User: The target is a stress responsive A/B barrel domain-containing protein, and the binder is a 63-residue minibinder.

Target sequence: MITHIVFFKLMDRSSRNIEKARDVLLSMSGKIPQLRHLEVGVDVLRSERSYDLALVTKFDSLEDLQAYQAHPVHVDVTKYIASVIESAVAVDYESEI

Starting design: SREERERAAIETLVGIVKAEGAADSPREILRIAKKWLRENGFSEEQVTDLANYLVYVFFKDVI

Co-folded model of the target and the binder:
Amino acid sequence: MITHIVFFKLMDRSSRNIEKARDVLLSMSGKIPQLRHLEVGVDVLRSERSYDLALVTKFDSLEDLQAYQAHPVHVDVTKYIASVIESAVAVDYESEI
Amino acid sequence: SREERERAAIETLVGIVKAEGAADSPREILRIAKKWLRENGFSEEQVTDLANYLVYVFFKDVI
Repeated sequence: MITHIVFFKLMDRSSRNIEKARDVLLSMSGKIPQLRHLEVGVDVLRSERSYDLALVTKFDSLEDLQAYQAHPVHVDVTKYIASVIESAVAVDYESEI
Repeated sequence: SREERERAAIETLVGIVKAEGAADSPREILRIAKKWLRENGFSEEQVTDLANYLVYVFFKDVI
């Protein structure tokens, strides 16, 4: 199984904008067959090193991760998210669960 | 055609962003793209649309 984790820092870090970005990411729920797990977290620590949002997703394979990234629902979500973030970092790893 | 010119612009801008080491910064991608597009005679509507699309191109495999 592949776990795909992304941390986002928004250009405008207000609670309203963070909540909207979270809701847009969550809107993928139930719409993408390959997306086995979807979690979106809002940072609660708010330290100097903190990002604003975490996306945690799981897929059966790298092939399924690629299908998710090409899916029309994901394309639309990506267009919005890319327009509002200052930066993003990602980790992709094999996991048993 | 307009579509061919826009496609060629995106291809050129991908190269410029990579050469400047800016591929992981939406802000820097937007800055680079908007400056180049304005200098190359694109309308403000095209500047906005193509710059946003360029950010999508760099981040579609991240998100």

How does the design sit on the target?

Model: It uses two helices and its tail. On binder helix 2, P26 rests against the target's I85 and E86, and R27 forms a salt bridge with E86. On helix 3, V55, Y56 and F59 cover a target helix running from V75 to A82, along with nearby I85. The tail, D61 to I63, makes backbone hydrogen bonds to the target's H4, Y68, Q69 and H74, and the side chain of I63 nestles among nonpolar groups. Every structure and binding effect here is a prediction, and nothing has been measured.

User: Each trial is compared with the best design so far, the parent. The first changes F to I at position 59, where the binder's ring lies against target I85. What happens?

Model: It scores far above the starting design and becomes the parent. I59 meets the target's T78, I81 and A82, while binder P26 gains contact with S87 and R27 with E86. The compact, branched side chain probably fits the target helix better than a ring does, letting the rest of the binder settle in.

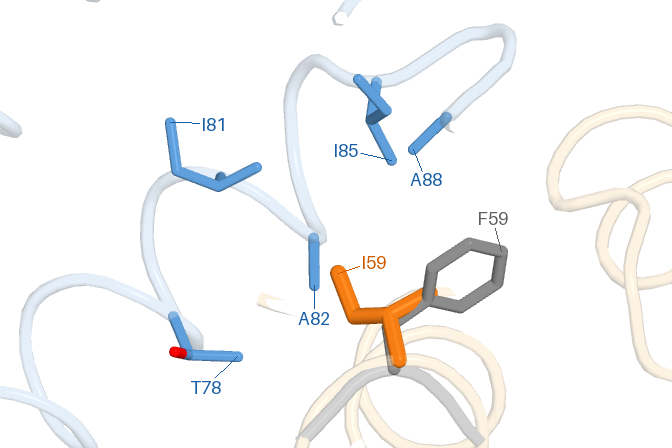
F to I at position 59 near T78, I81, A82 and I85, with the old side chain gray, the new one orange and target residues blue. Dashes in these pictures mark polar contacts in a single prediction; a bond that most other predictions lack is treated as absent in the text.

User: What about Y to Q at position 56? That helix 3 tyrosine lies across the target's V75, T78 and K79.

Model: This scores far below the parent, and the binder can no longer be placed reliably. A broad ring can cover valine, threonine and the carbon chain of lysine together, which a slim, polar glutamine probably cannot.

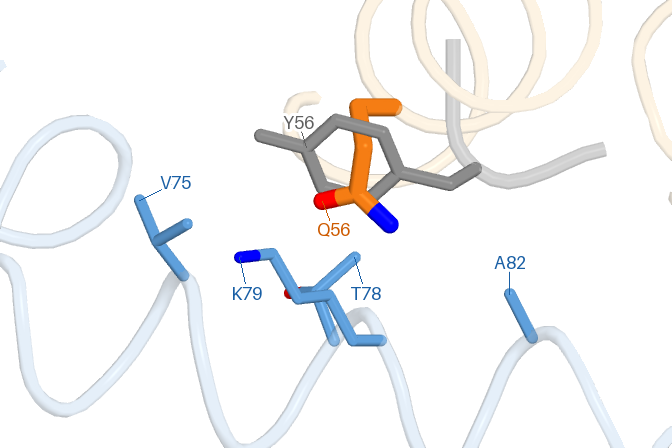
Y to Q at position 56, with target V75, T78, K79 and A82.

User: The binder's last residue touches target F8 and I81, and its backbone bonds to H4, Y68 and H74. How does I to E at position 63 fare?

Model: Far below the parent, with no dependable binding arrangement predicted. Glutamate has the same backbone, so the side chain is the likely cause: it would bring a charge into nonpolar surroundings.

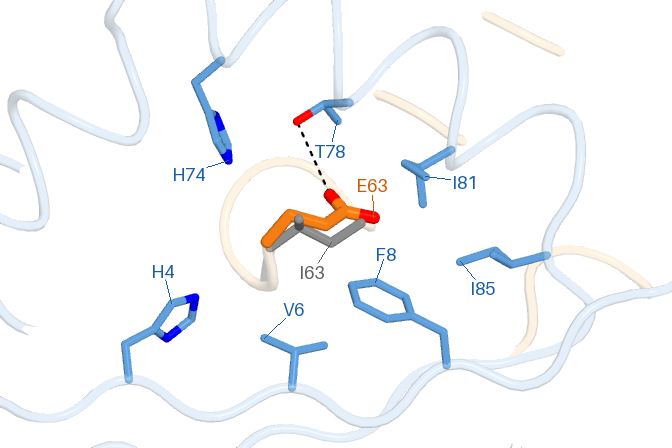
I to E at position 63, among target H4, F8, T78 and I81.

User: And D to R at position 49, a helix 3 site with no consistent target contact?

Model: The change scores level with the parent and is not kept. Arginine finds no lasting partner either, which may be why reversing the charge matters so little.

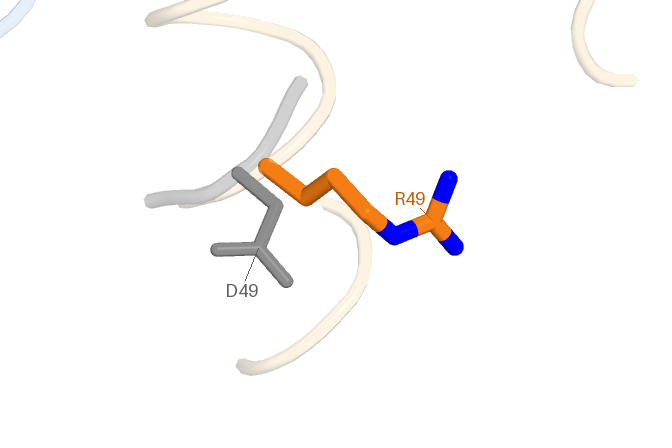
D to R at position 49, with no target residue close enough to draw.

User: Next is D to W at position 24, in the loop before helix 2. The aspartate only grazes target A88.

Model: That scores far below the parent. Tryptophan also just brushes A88, so the contacts leave the drop unexplained. Aspartate often stabilizes turns, and it may help shape this loop.

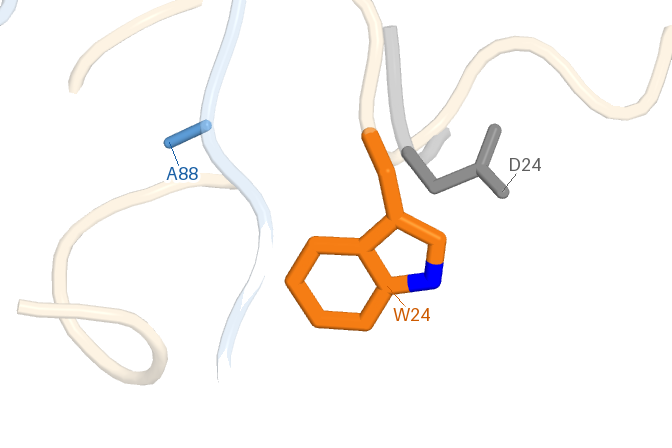
D to W at position 24, beside target A88.

User: How about I to Y at position 59, where isoleucine sits against target T78, I81 and A82?

Model: The design falls far below the parent, and its placement becomes uncertain. Tyrosine restores the bulk of the original phenylalanine and adds a hydroxyl, probably too much for this snug, mostly nonpolar site.

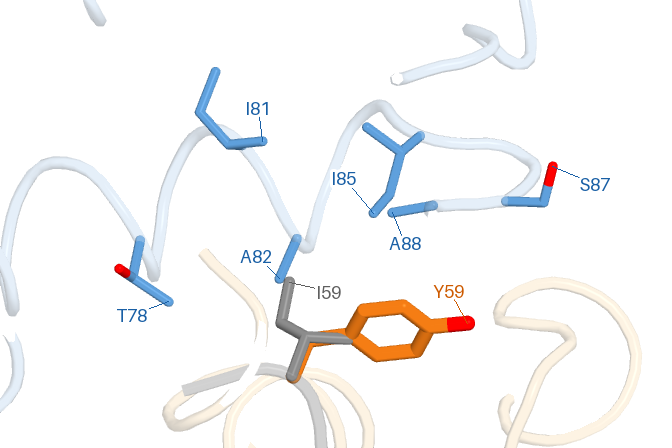
I to Y at position 59, with target T78, I81, A82 and I85.

User: What does I to Y at position 63 do to the tail, where isoleucine meets target F8 and I81?

Model: It too scores far below the parent, without a trustworthy position on the target. Since both glutamate and tyrosine fare badly, the pocket seems to select for size and shape as well as nonpolar character.

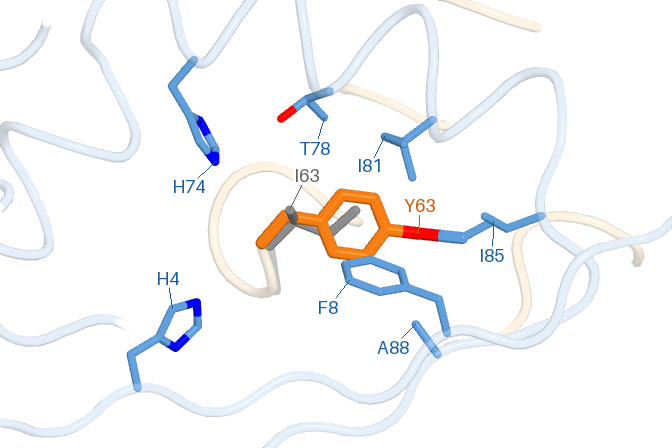
I to Y at position 63, among target H4, F8, I81 and I85.

User: Also in the tail, take D to H at position 61. The aspartate's backbone hydrogen-bonds to target Q69.

Model: Histidine scores below the parent, though by less than the earlier losses. The bond to Q69 survives, so the contacts offer no explanation. The larger ring may suit the tail's shape less well.

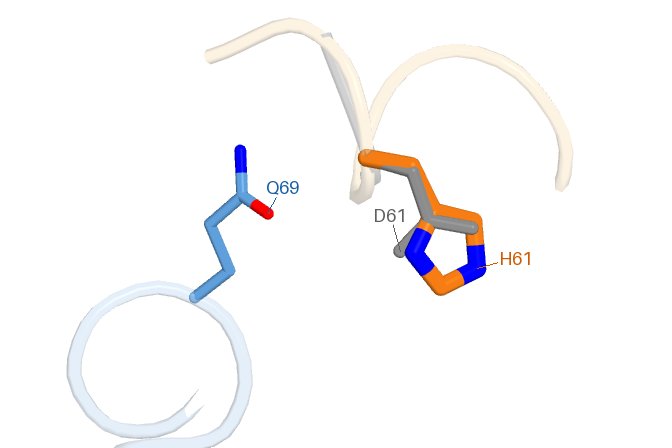
D to H at position 61, next to target Q69.

User: Suppose the isoleucine facing target T78, I81 and A82 turns polar, with I to N at position 59?

Model: The result is far below the parent, and the prediction settles on no convincing complex. Asparagine is close to isoleucine in size, but burying its amide would probably cost hydrogen bonds to water that this patch cannot replace.

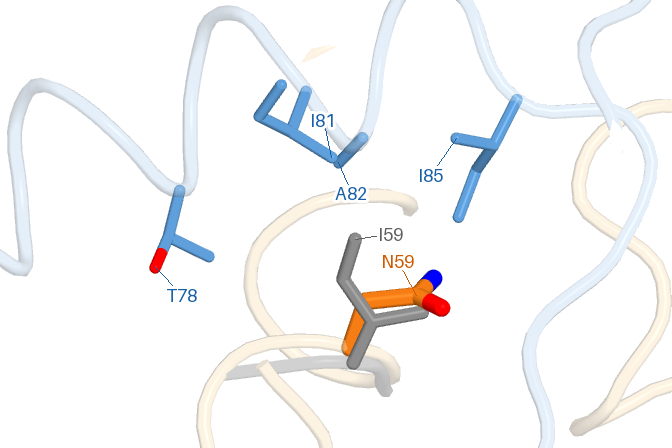
I to N at position 59, facing target T78, I81, A82 and I85.

User: Back at the loop aspartate that skims target A88, what comes of D to T at position 24?

Model: Threonine scores far below the parent. It lightly touches E86, S87 and A88, and binder V62 gains contact with A88, but P26 loses S87 and I59 loses I81. With both a large and a small replacement scoring poorly, aspartate itself seems to matter, perhaps by positioning the start of helix 2.

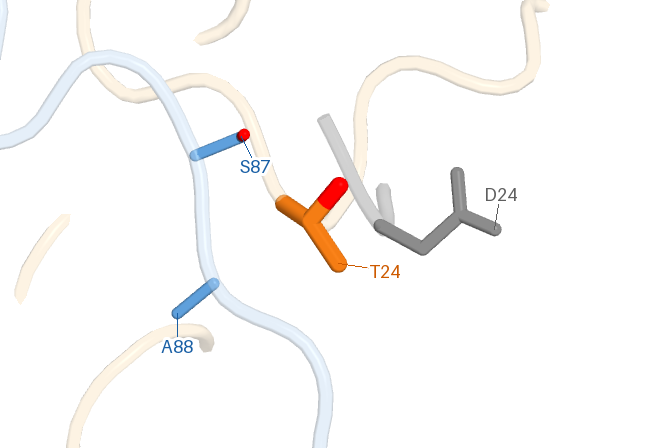
D to T at position 24, near target S87 and A88.

User: In the parent, N52 on helix 3 leans on target S83. What about N to D at position 52?

Model: Despite the similar shape, it scores far below the parent. D52 holds no steady contact, I59 loses T78 and I81, and P26 loses S87. The new charge may prefer water to the target's surface, shifting the helix.

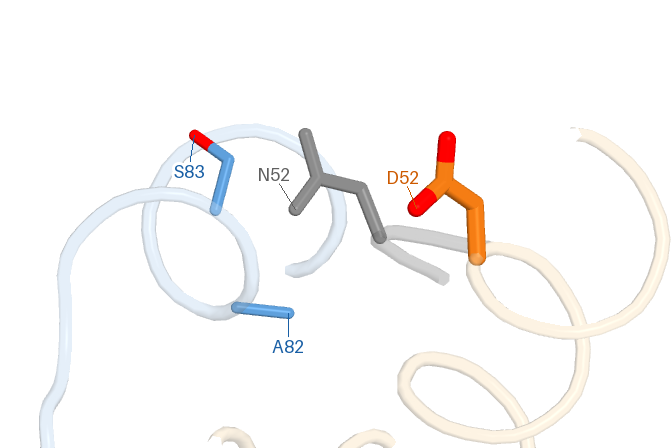
N to D at position 52, with target A82 and S83.

User: And I to A at position 59, shortening the side chain that meets target T78, I81 and A82?

Model: Alanine lands far below the parent, leaving the binder's position in doubt. It is nonpolar and suits a helix, but a lone methyl group probably leaves the space unfilled.

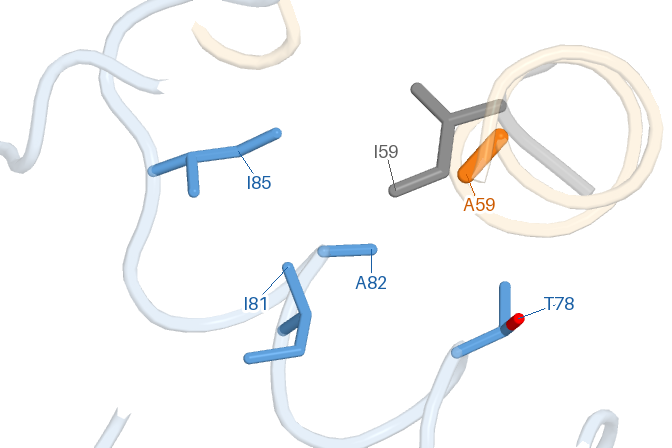
I to A at position 59, opposite target T78, I81, A82 and I85.

User: On helix 2, L30 makes only glancing contact with target M11. How does L to R at position 30 do?

Model: It scores far above the parent and takes its place, carrying I59 forward. R30 lies against M11 and hydrogen-bonds to the target backbone at A82 and I85. Arginine's length likely serves twice: its carbon chain offers a surface to methionine, while its tip reaches carbonyls around the end of the target helix, bonds that leucine's side chain cannot make.

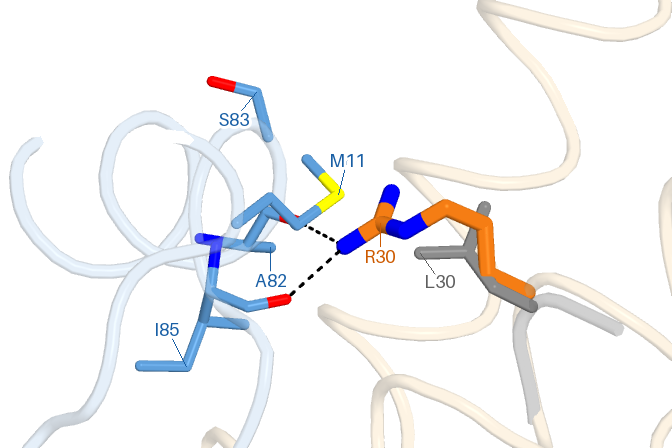
L to R at position 30, with target M11, A82, S83 and I85.

User: On that parent, what about I to L at position 59? Isoleucine still contacts target T78, I81 and A82.

Model: The two score about the same, so isoleucine stays. Leucine touches the same three residues, although binder D61 loses its bond to Q69. The site appears to accept either branching pattern in a nonpolar side chain of this size.

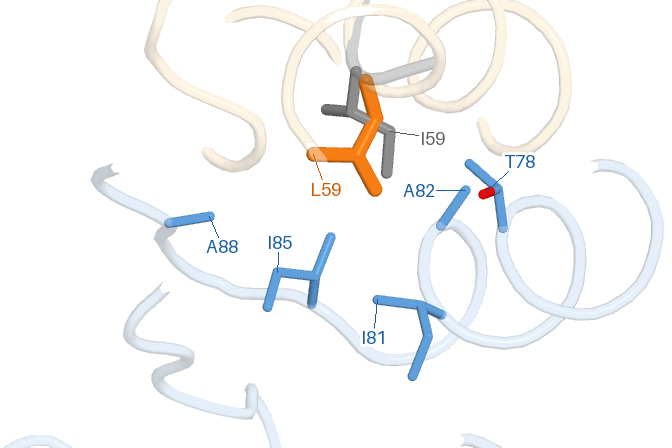
I to L at position 59, against target T78, I81 and A82.

User: What follows from Y to D at position 56, replacing the ring over target V75, T78 and K79?

Model: The design scores far below the parent. D56 hardly reaches K79 and A82. Binder D24 and S25 gain hydrogen bonds to the backbone of A88 and E86 respectively, but P26 loses E86 and S87, and R27 loses its backbone bond with E86. As with glutamine, the missing ring is the likely cost, and an opposite charge near K79 does not make up for it.

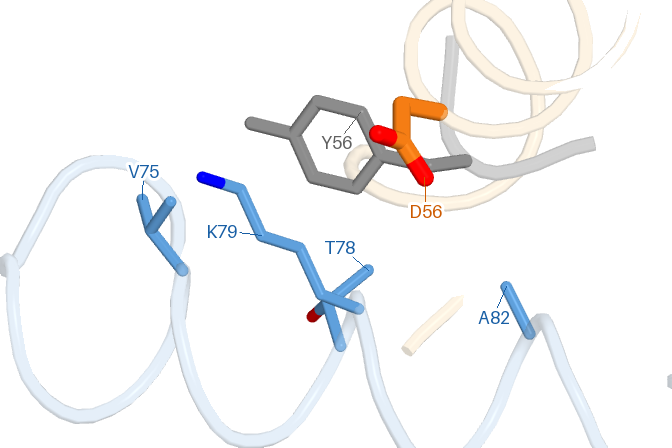
Y to D at position 56, with target V75, T78, K79 and A82.

User: Early in helix 2, proline presses against target I85, E86 and S87. How does P to S at position 26 fare?

Model: Serine comes in far below the parent. It keeps I85 and E86 but loses S87. Proline probably supplies both a nonpolar surface and a rigid start to the helix, and serine gives less of each.

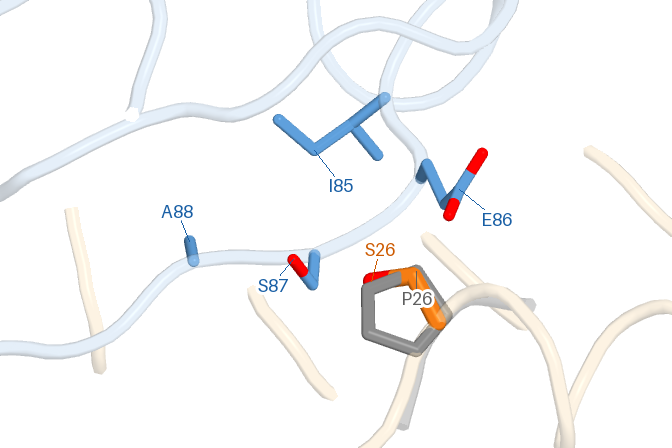
P to S at position 26, along target I85, E86, S87 and A88.

User: And P to D at position 26, replacing the same proline against those three target residues?

Model: This also scores far below the parent. D26 touches I85 and S87 and hydrogen-bonds to the backbone of A88, but loses E86. The added bond apparently cannot replace proline's shape and stiffness, and the negative charge near E86 may add a penalty.

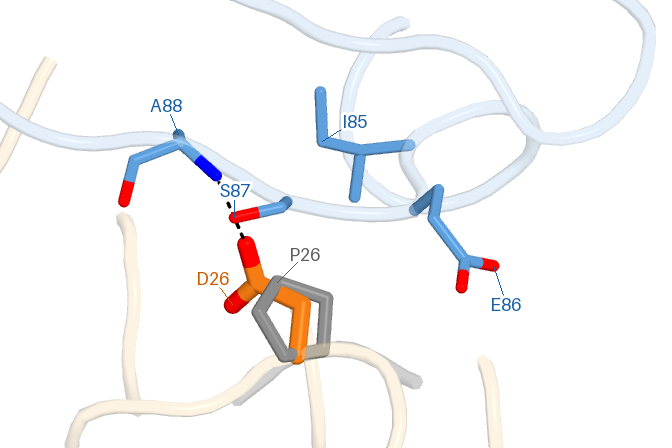
P to D at position 26, along target I85, E86, S87 and A88.

User: What about T to I at position 12, on helix 1, where threonine has no regular contact with the target?

Model: It scores on a par with the parent, which is retained. Isoleucine stays clear of the target too, so its extra nonpolar surface presumably has nothing there to engage.

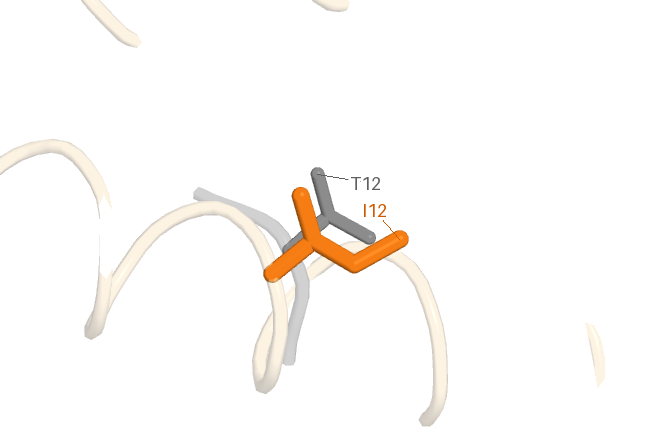
T to I at position 12, with no target residue near enough to show.

User: How does D to S at position 61 turn out, at the tail residue whose backbone bonds to target Q69?

Model: Serine scores much like the parent and is not adopted. The backbone bond remains. Aspartate's charge therefore seems dispensable, which fits the idea that histidine's bulk or shape is what counts against it.

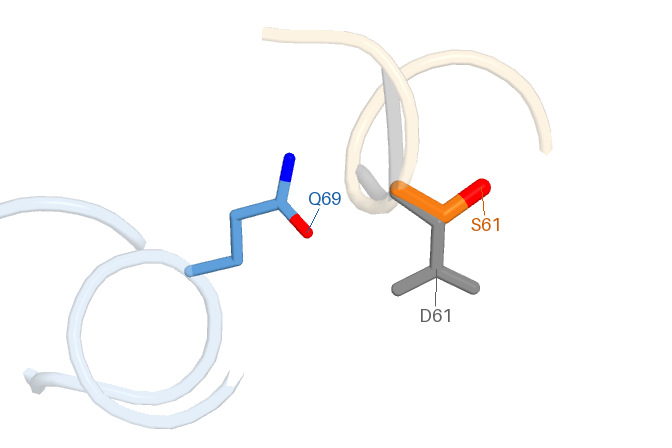
D to S at position 61, beside target Q69.

User: Which design is best overall?

Model: The one with F to I at position 59 and L to R at position 30. It scores far above the start, and its interface is predicted with confidence.

Final design: SREERERAAIETLVGIVKAEGAADSPREIRRIAKKWLRENGFSEEQVTDLANYLVYVFIKDVI

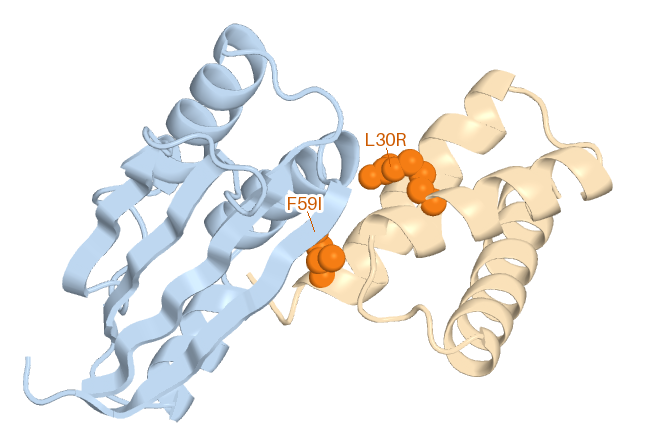
The whole final complex, with the target pale blue, the binder pale orange and the side chains that differ from the start as orange spheres.

User: So what does this target want from a binder?

Model: The predictions favor closely fitted nonpolar side chains with hydrogen bonds around them. Binder position 59 does best with isoleucine or leucine against T78, I81 and A82. Position 56 favors tyrosine's broad ring over V75, T78 and K79. Position 63 favors isoleucine, tucked among V6, F8, T78 and I81 while the tail's backbone bonds to the target. On helix 2, the preferred residues are proline at 26 against I85 to S87, and arginine at 30, reaching M11 and the backbone of A82 and I85. R27 pairs with E86 and V55 touches A82, though neither is varied.

Around the edge, the predictions favor keeping aspartate at 24, neutral asparagine at 52 and a small polar residue at 61. They argue against rings, asparagine or alanine at 59, against glutamate or tyrosine at 63, and against trading Y56 or P26 for small polar or acidic residues, even when new hydrogen bonds appear. The changes at 12 and 49, away from the interface, make little predicted difference.